Q: A histidine sits just past the end of a helix, between an alanine and a proline, on a DUF2789 domain-containing protein from Pseudomonadota. What does a nanobody need to fit that site?

Target: MEQPSHELSTLFDQLGLPSEGEAIDDFIMAHPLEPNTKLVDAPFWSDQQKDLLREWLLADGEEAVLVDQLNVRLHDDK

Starting nanobody: EVQLVESGGGLVQPGGSLTLSCAASGFTVSNYASAWYRQAPGKKRELVAGIGITGLARYMDSVKGRFTISRDNAKNSVYLQMNSLRAEDTAVYYCATWLRIRDDDGTRYELLWGQGTLVTVSS

Here is the predicted structure of the unmutated complex.
């Protein structure tokens, strides 16, 4: 079977969020962040979700890149 | 028990307007992000507009400038104002909320759906 690499879907699974199909794009669409709000400070995260995001930001490699990609997309004005 | 109930759908001519309403019960809707989705016959359900906890709104490109999502916290309701309606806007419209549930097993998000309201744009 095709083995998944680290993807946004992996992050969404760890966050306890729907991660398949359009679910990631839909979440991002519905959860915009103001330019001055840091990703980890967003009001829609639980404390456990914030801890996970901080942990992934401190990891070397793909985890931090994925959190940064999510941060960029949540701040994207569309 | 938590629930979303849509209303306001109907038959309208092209260029017309409709206001859809989504009444939330069992939870405070302003504590969560909400969205309107639509599903046309033979097509997959697609997100139309979203409104975040702070009230910031986003729209799919094809409705931008024509539709407005809003929230009335006093009525615990979310609205979709649809103007300049076109035949391609014909669909069942669904309200959805990313509801955070805190129970004995911890905290998780569930996407809570309404039952939908039909909008038909036809001459």
């Amino acid at each position: 079977m095709e083995q998944p690499s680290h993807e946004l879907s992996t992050l969404f699974d760890q966050l306890g969020l729907p991660s398949e199909g359009e679910a990631i794009d839909d979440f991002i669409m519905a959860h915009p962040l103001e330019p001055n709000t840091k990703l980890v400070d967003a009001p829609f995260w639980s404390d456990q979700q914030k801890d996970l995001l901080r942990e992934w930001l401190l990891a070397d490699g793909e985890e931090a890149v994925l959190v940064d990609q999510l941060n960029v997309r949540l701040h994207d004005d569309k | 028990e938590v629930q979303l109930v849509e209303s306001g759908g109907g038959l309208v001519q092209p260029g017309g307007s409709l206001t859809l309403s989504c009444a939330a019960s069992g939870f405070t809707v302003s504590n969560y992000a909400s969205a309107w989705y639509r599903q046309a016959p033979g097509k997959k359900r697609e997100l139309v507009a979203g409104i975040g906890i702070t009230g910031l709104a986003r729209y799919m490109d094809s409705v931008k400038g024509r539709f407005t999502i809003s929230r009335d916290n006093a009525k615990n309701s979310v609205y979709l104002q649809m103007n300049s309606l076109r035949a391609e806007d014909t669909a069942v419209y669904y309200c959805a909320t990313w509801l955070r549930i805190r129970d004995d097993d911890g905290t998780r998000y569930e996407l809570l759906w309404g039952q939908g309201t039909l909008v038909t744009v036809s001459s």

A: Each step compares a variant with the reference, the best design so far. All structures and binding changes are computed, without confirmation by measurement. Mutations are always in the nanobody, and numbering is sequential along each chain.

Q: Is R102->D, in CDR3, likely to hurt the interaction?

A: No, it is predicted to help greatly, and it becomes the reference. The starting design has no reliable placement on the target, whereas this one does. D102 only grazes target S46, so the gain may come from the charge reversal or from loop shape.

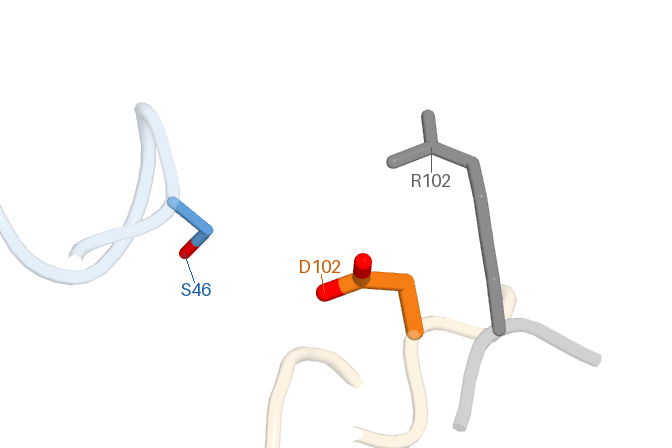
R102->D near target S46, with the old side chain gray, the new one orange and target residues blue. Dashes in these pictures mark polar contacts in a single prediction; a bond that most other predictions lack is treated as absent in the text.

Q: What's the verdict on A33->N, in CDR1?

A: Unfavourable, with weaker predicted binding. Alanine rests against target A30 and H31. Asparagine keeps the H31 contact and hydrogen-bonds to the A30 backbone, but binder R58 and T107 each lose a hydrogen bond. Despite some new packing elsewhere, the larger side chain seems to disturb the fit.

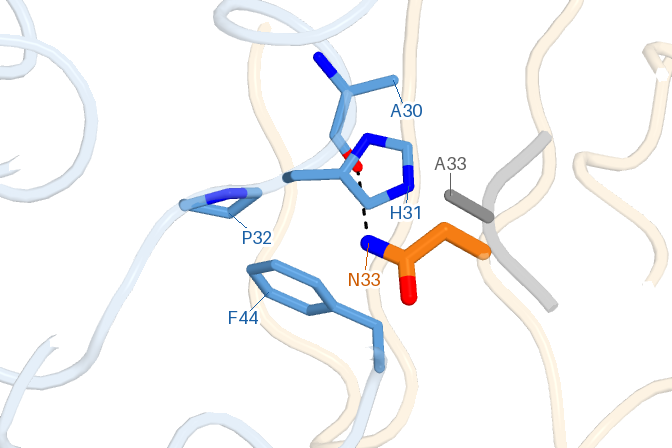
A33->N beside target A30, H31, P32 and F44.

Q: Say what A33->H + Y109->H does to the interaction.

A: It loosens the modelled interaction severely, leaving no dependable pose. In the reference, binder Y109 pairs backbones with target G16, lies against L17 and hydrogen-bonds to the F44 backbone. Histidine may suit that patch poorly or crowd position 33.

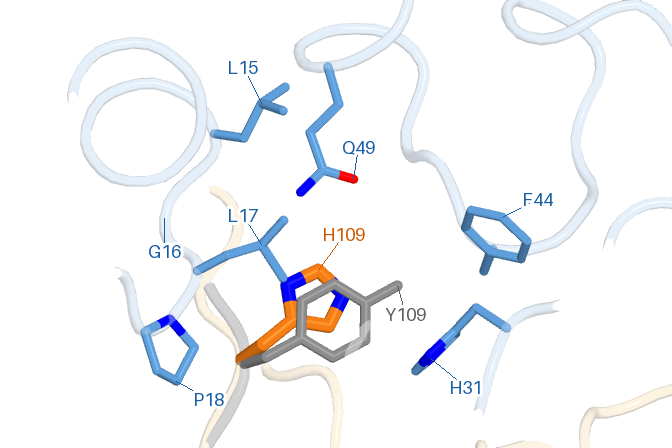
Y109->H, overlaid on the reference pose, near target G16, L17 and F44.

Q: Would W98->Y + G106->Y hurt?

A: Yes, weaker binding is predicted. Binder W98 spreads across target D26, F27, A30 and H31. Tyrosine trades the D26 packing for a hydrogen bond to its backbone, while position 106 skims target Q48 either way. The smaller ring at 98 is a plausible cause, though it isn't isolated.

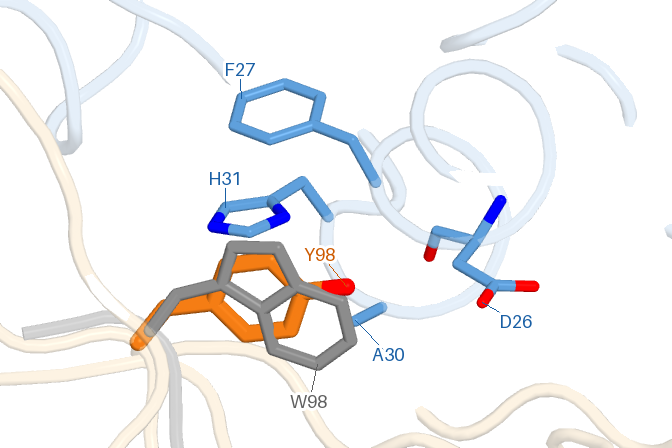
W98->Y against target D26, F27, A30 and H31.

Q: What's the verdict on A33->W + T107->H?

A: Strongly unfavourable in the prediction, with no convincing complex. Tryptophan probably overfills alanine's place by target A30 and H31. The pair also replaces a threonine that hydrogen-bonds to target S46 and touches Q49.

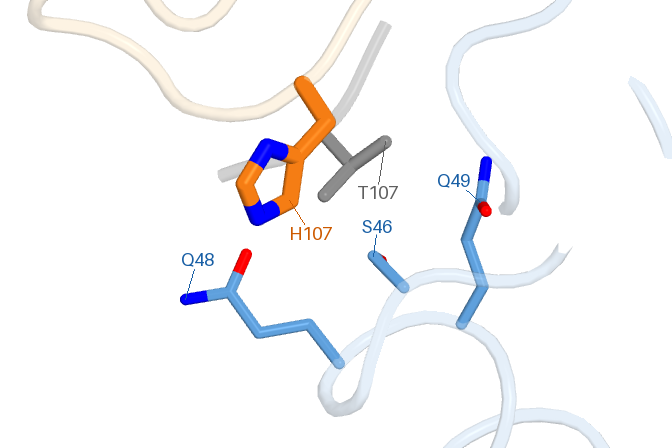
T107->H near target S46, Q48 and Q49.

Q: Say what T107->G does.

A: Nothing notable; the predicted interaction holds, and the reference stays. Glycine gives up the contacts with target S46 and Q49, and binder R58 leaves target K78, so these appear dispensable.

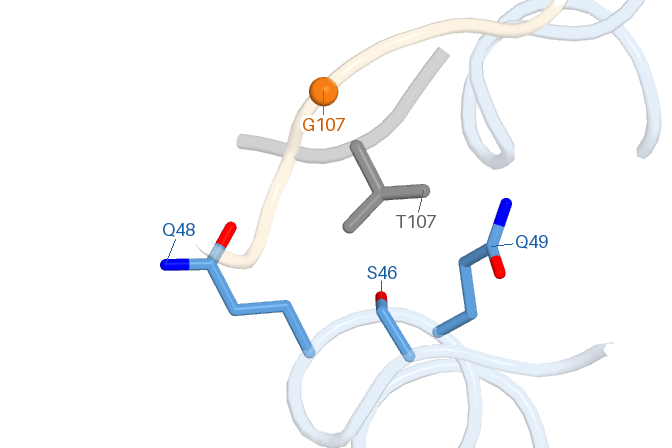
T107->G near target S46, Q48 and Q49.

Q: Is D102->H likely to hurt?

A: Yes, the predicted loss is large. Beyond the faint touch on target S46, binder T107 loses its hydrogen bond to S46, and Y109 its backbone pairing with target G16. Since arginine also fares badly here, aspartate may help through its charge or by shaping CDR3.

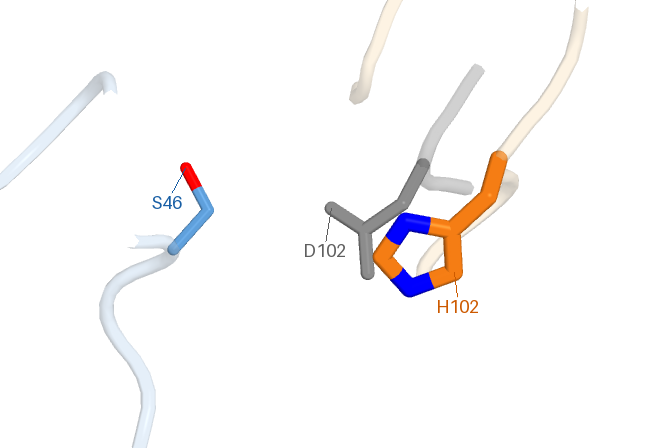
D102->H near target S46.

Q: What's the verdict on T54->I + Y109->F?

A: Unfavourable, with weaker computed binding. Isoleucine makes fuller contact with target E34. Phenylalanine keeps target G16 and L17 but lacks the hydroxyl that bonds to the F44 backbone. Either that loss or the less polar residue at 54 could be responsible.

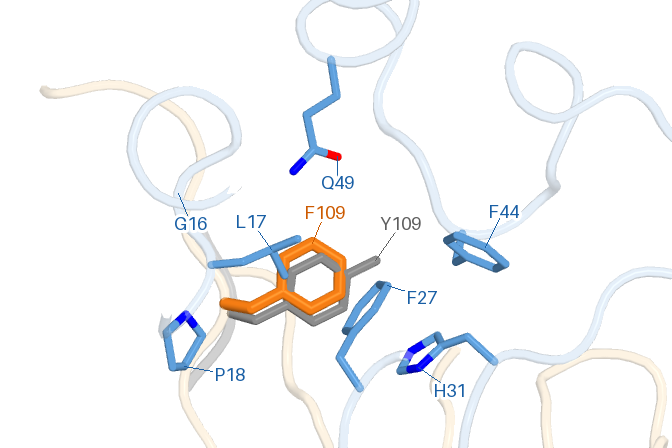
Y109->F near target G16, L17 and F44.

Q: Say what W98->D + T107->S does.

A: It sharply loosens the predicted interaction, and the placement becomes uncertain. Since position 107 tolerates glycine, suspicion falls on aspartate, which removes a broad ring and brings negative charge near target D26.

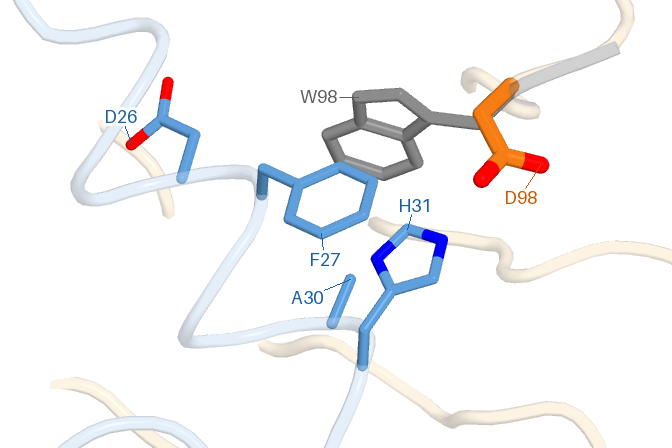
W98->D, overlaid on the reference pose, by target D26, F27, A30 and H31.

Q: Would A33->P + R108->K hurt?

A: Yes, badly, according to the prediction, which finds no reliable pose. Proline may distort CDR1 where it meets target A30 and H31, and lysine may not reproduce arginine's packing against target G16.

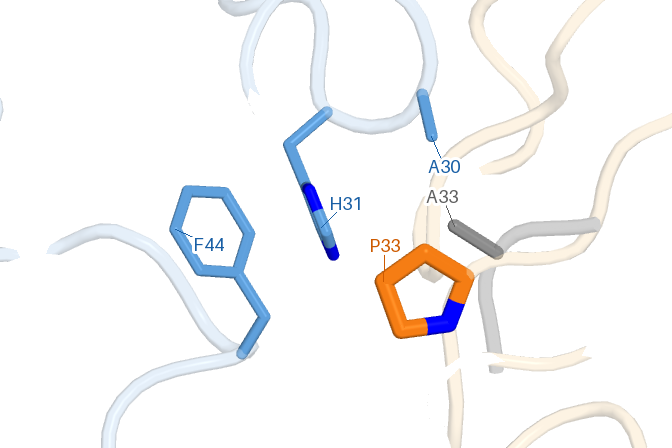
A33->P near target A30, H31 and F44.

Q: What's the verdict on S34->F + R58->Y?

A: Very unfavourable, with far weaker predicted binding and no settled pose. Binder R58 hydrogen-bonds to the backbone of target I28, R73, L74 and D76, a network that tyrosine's lone hydroxyl is unlikely to replace. Phenylalanine also adds bulk where serine just reaches target A30.

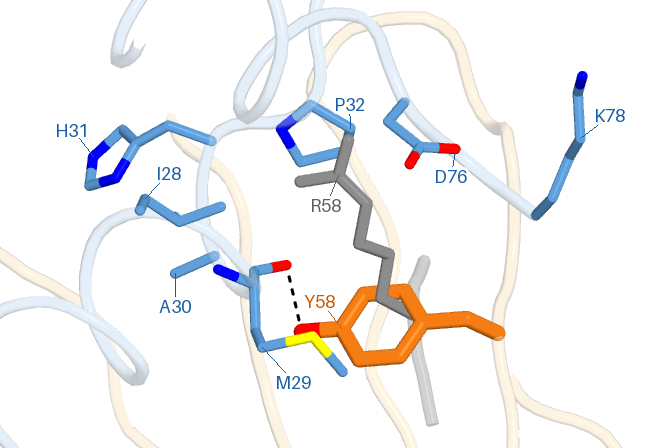
R58->Y among target I28, M29, P32, D76 and K78.

Q: Say what L56->I + T107->W does.

A: It loosens the modelled interaction. Isoleucine keeps target P32 and adds E34, while tryptophan trades target S46 for L15, G16 and Q48. Yet binder R58 loses its holds on target R73 and K78, so the wider contact may come at the price of a shifted fit.

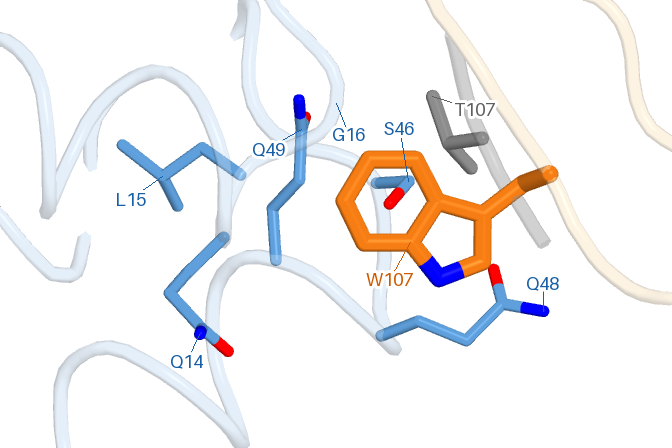
T107->W near target L15, G16, S46, Q48 and Q49.

Q: Is L56->M + Y109->W likely to hurt?

A: No, it is expected to help, and both mutations enter the reference. Methionine extends from target P32 along L33 and E34. Tryptophan keeps target G16 and L17 and exchanges the F44 hydrogen bond for packing against Q49. These gains apparently outweigh contacts lost by binder T107 and R108, though neither mutation can take sole credit.

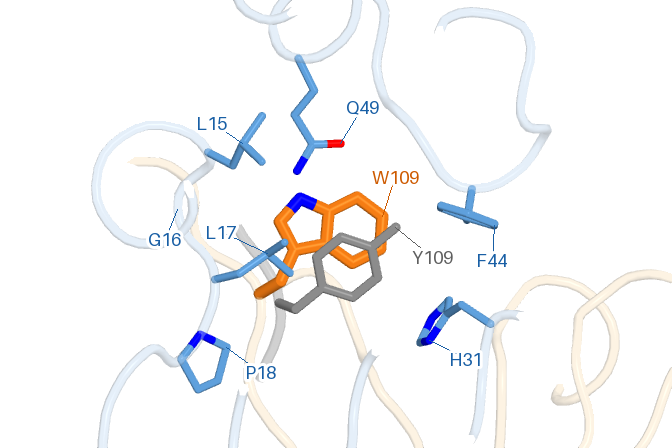
Y109->W near target G16, L17, F44 and Q49.

Q: What's the verdict on A33->G + G52->I?

A: Strongly unfavourable as modelled, with no trustworthy placement. Glycine removes the methyl group that meets target A30 and H31, while isoleucine may need more room than exists beside target A30 and P32.

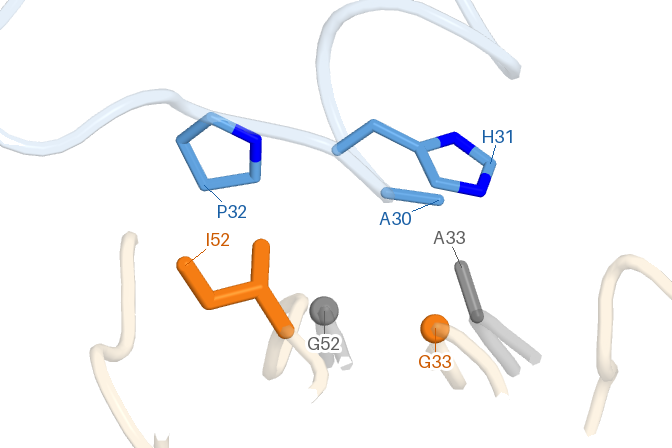
A33->G + G52->I by target A30, H31 and P32.

Q: Say what M56->L + Y59->W does.

A: It loosens the predicted interaction. Leucine misses target L33, and binder W109 slips off target Q49. Either ring at 59 only brushes target M29. This hints that methionine's reach matters, without proving it.

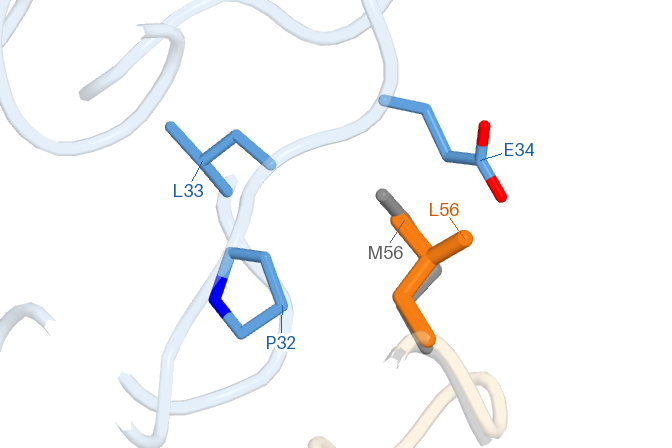
M56->L along target P32, L33 and E34.

Q: Would G50->Y + I53->L hurt?

A: Yes, a severe loss is predicted, and no clear pose remains. Binder G50 lies close to target M29 and A30, where a ring may clash. Leucine could also disturb the packing of binder I53 against target F44.

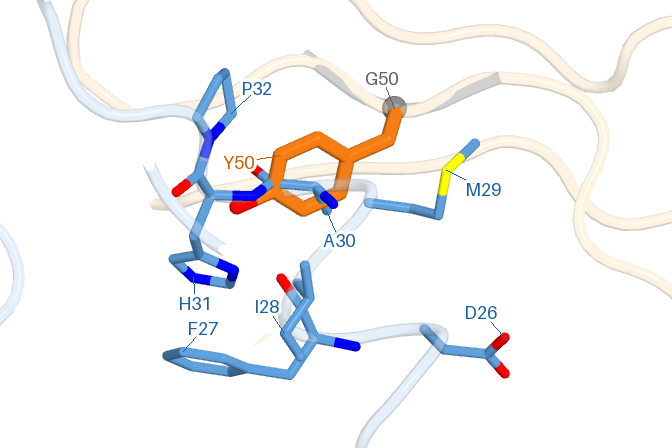
G50->Y, overlaid on the reference pose, near target M29 and A30.

Q: What's the verdict on S34->N + G52->F?

A: Very unfavourable; the computed complex is no longer credible. Both original residues are small and lightly touch target A30, so enlarging them may hold the nanobody away from the helix end.

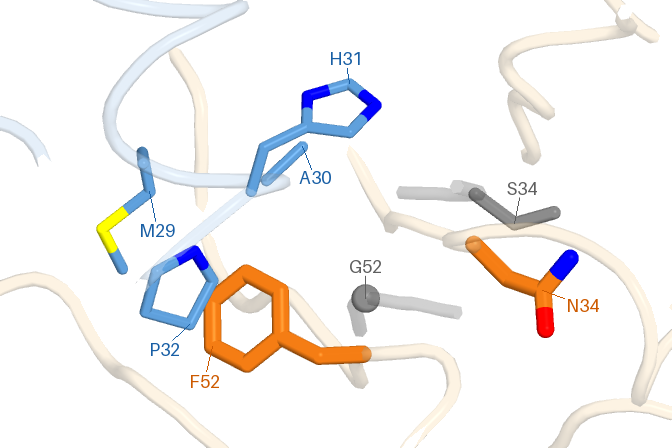
S34->N + G52->F near target M29, A30, H31 and P32.

Q: Say what W98->H does.

A: It greatly loosens the predicted interaction, and this mutation alone leaves the pose unresolved. Histidine is aromatic, but probably too small and polar to cover target D26, F27, A30 and H31 as tryptophan does.

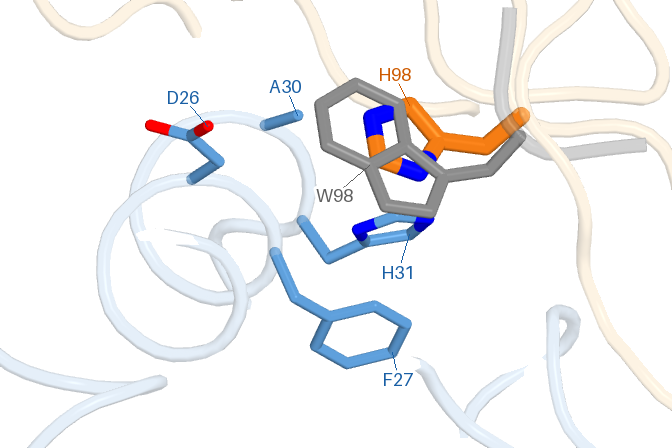
W98->H against target D26, F27, A30 and H31.

Q: Is D105->S + W109->V likely to hurt?

A: No, it is predicted to help, and it becomes the reference. Valine drops target Q49 but keeps the G16 backbone bond and L17 packing, so a ring appears unnecessary. Binder R100 gains contact with target S46 and T107 a backbone hydrogen bond to target Q48, while R58 loses target R73. Neither residue at 105 makes steady contact. CDR3 may settle better, through either mutation.

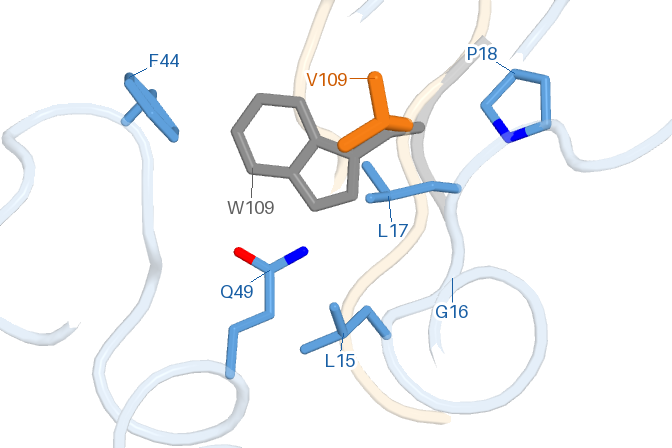
W109->V near target G16, L17 and Q49.

Q: Which design is best overall?

A: The one carrying L56->M + R102->D + D105->S + Y109->V relative to the start, which it far surpasses in predicted binding.

Its sequence: EVQLVESGGGLVQPGGSLTLSCAASGFTVSNYASAWYRQAPGKKRELVAGIGITGMARYMDSVKGRFTISRDNAKNSVYLQMNSLRAEDTAVYYCATWLRIDDDSGTRVELLWGQGTLVTVSS

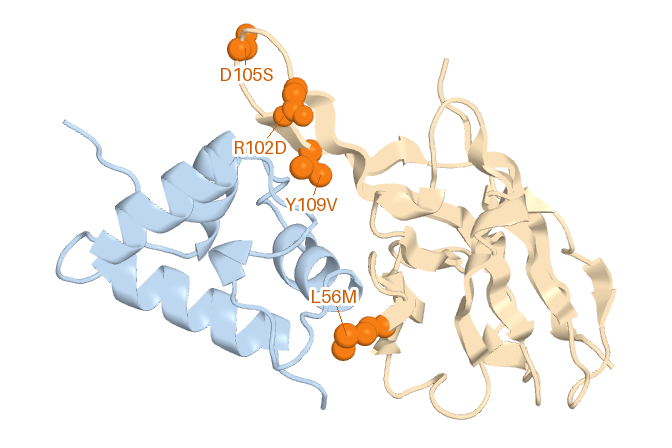
The whole final complex, with the target pale blue, the binder pale orange and side chains differing from the start as orange spheres.

Q: So what does this target want from a binder?

A: The predictions favour a broad tryptophan at 98 over target D26, F27, A30 and H31, a small alanine at 33 beside it, and aspartate at 102 despite its scant contact. Less directly, they support arginine at 58 to bond with the target backbone, methionine at 56 along target P32 to E34, and a hydrophobic residue at 109 that meets target L17 while pairing backbones with G16. In the final model, framework Y37 also hydrogen-bonds to target D26, and K44 forms a salt bridge with target E22, though no step tests either.

The predictions argue against shrinking 98, placing arginine or histidine at 102, and enlarging 33. Paired mutations suggest keeping 34, 50 and 52 small too, so that the nanobody can sit close around target A30.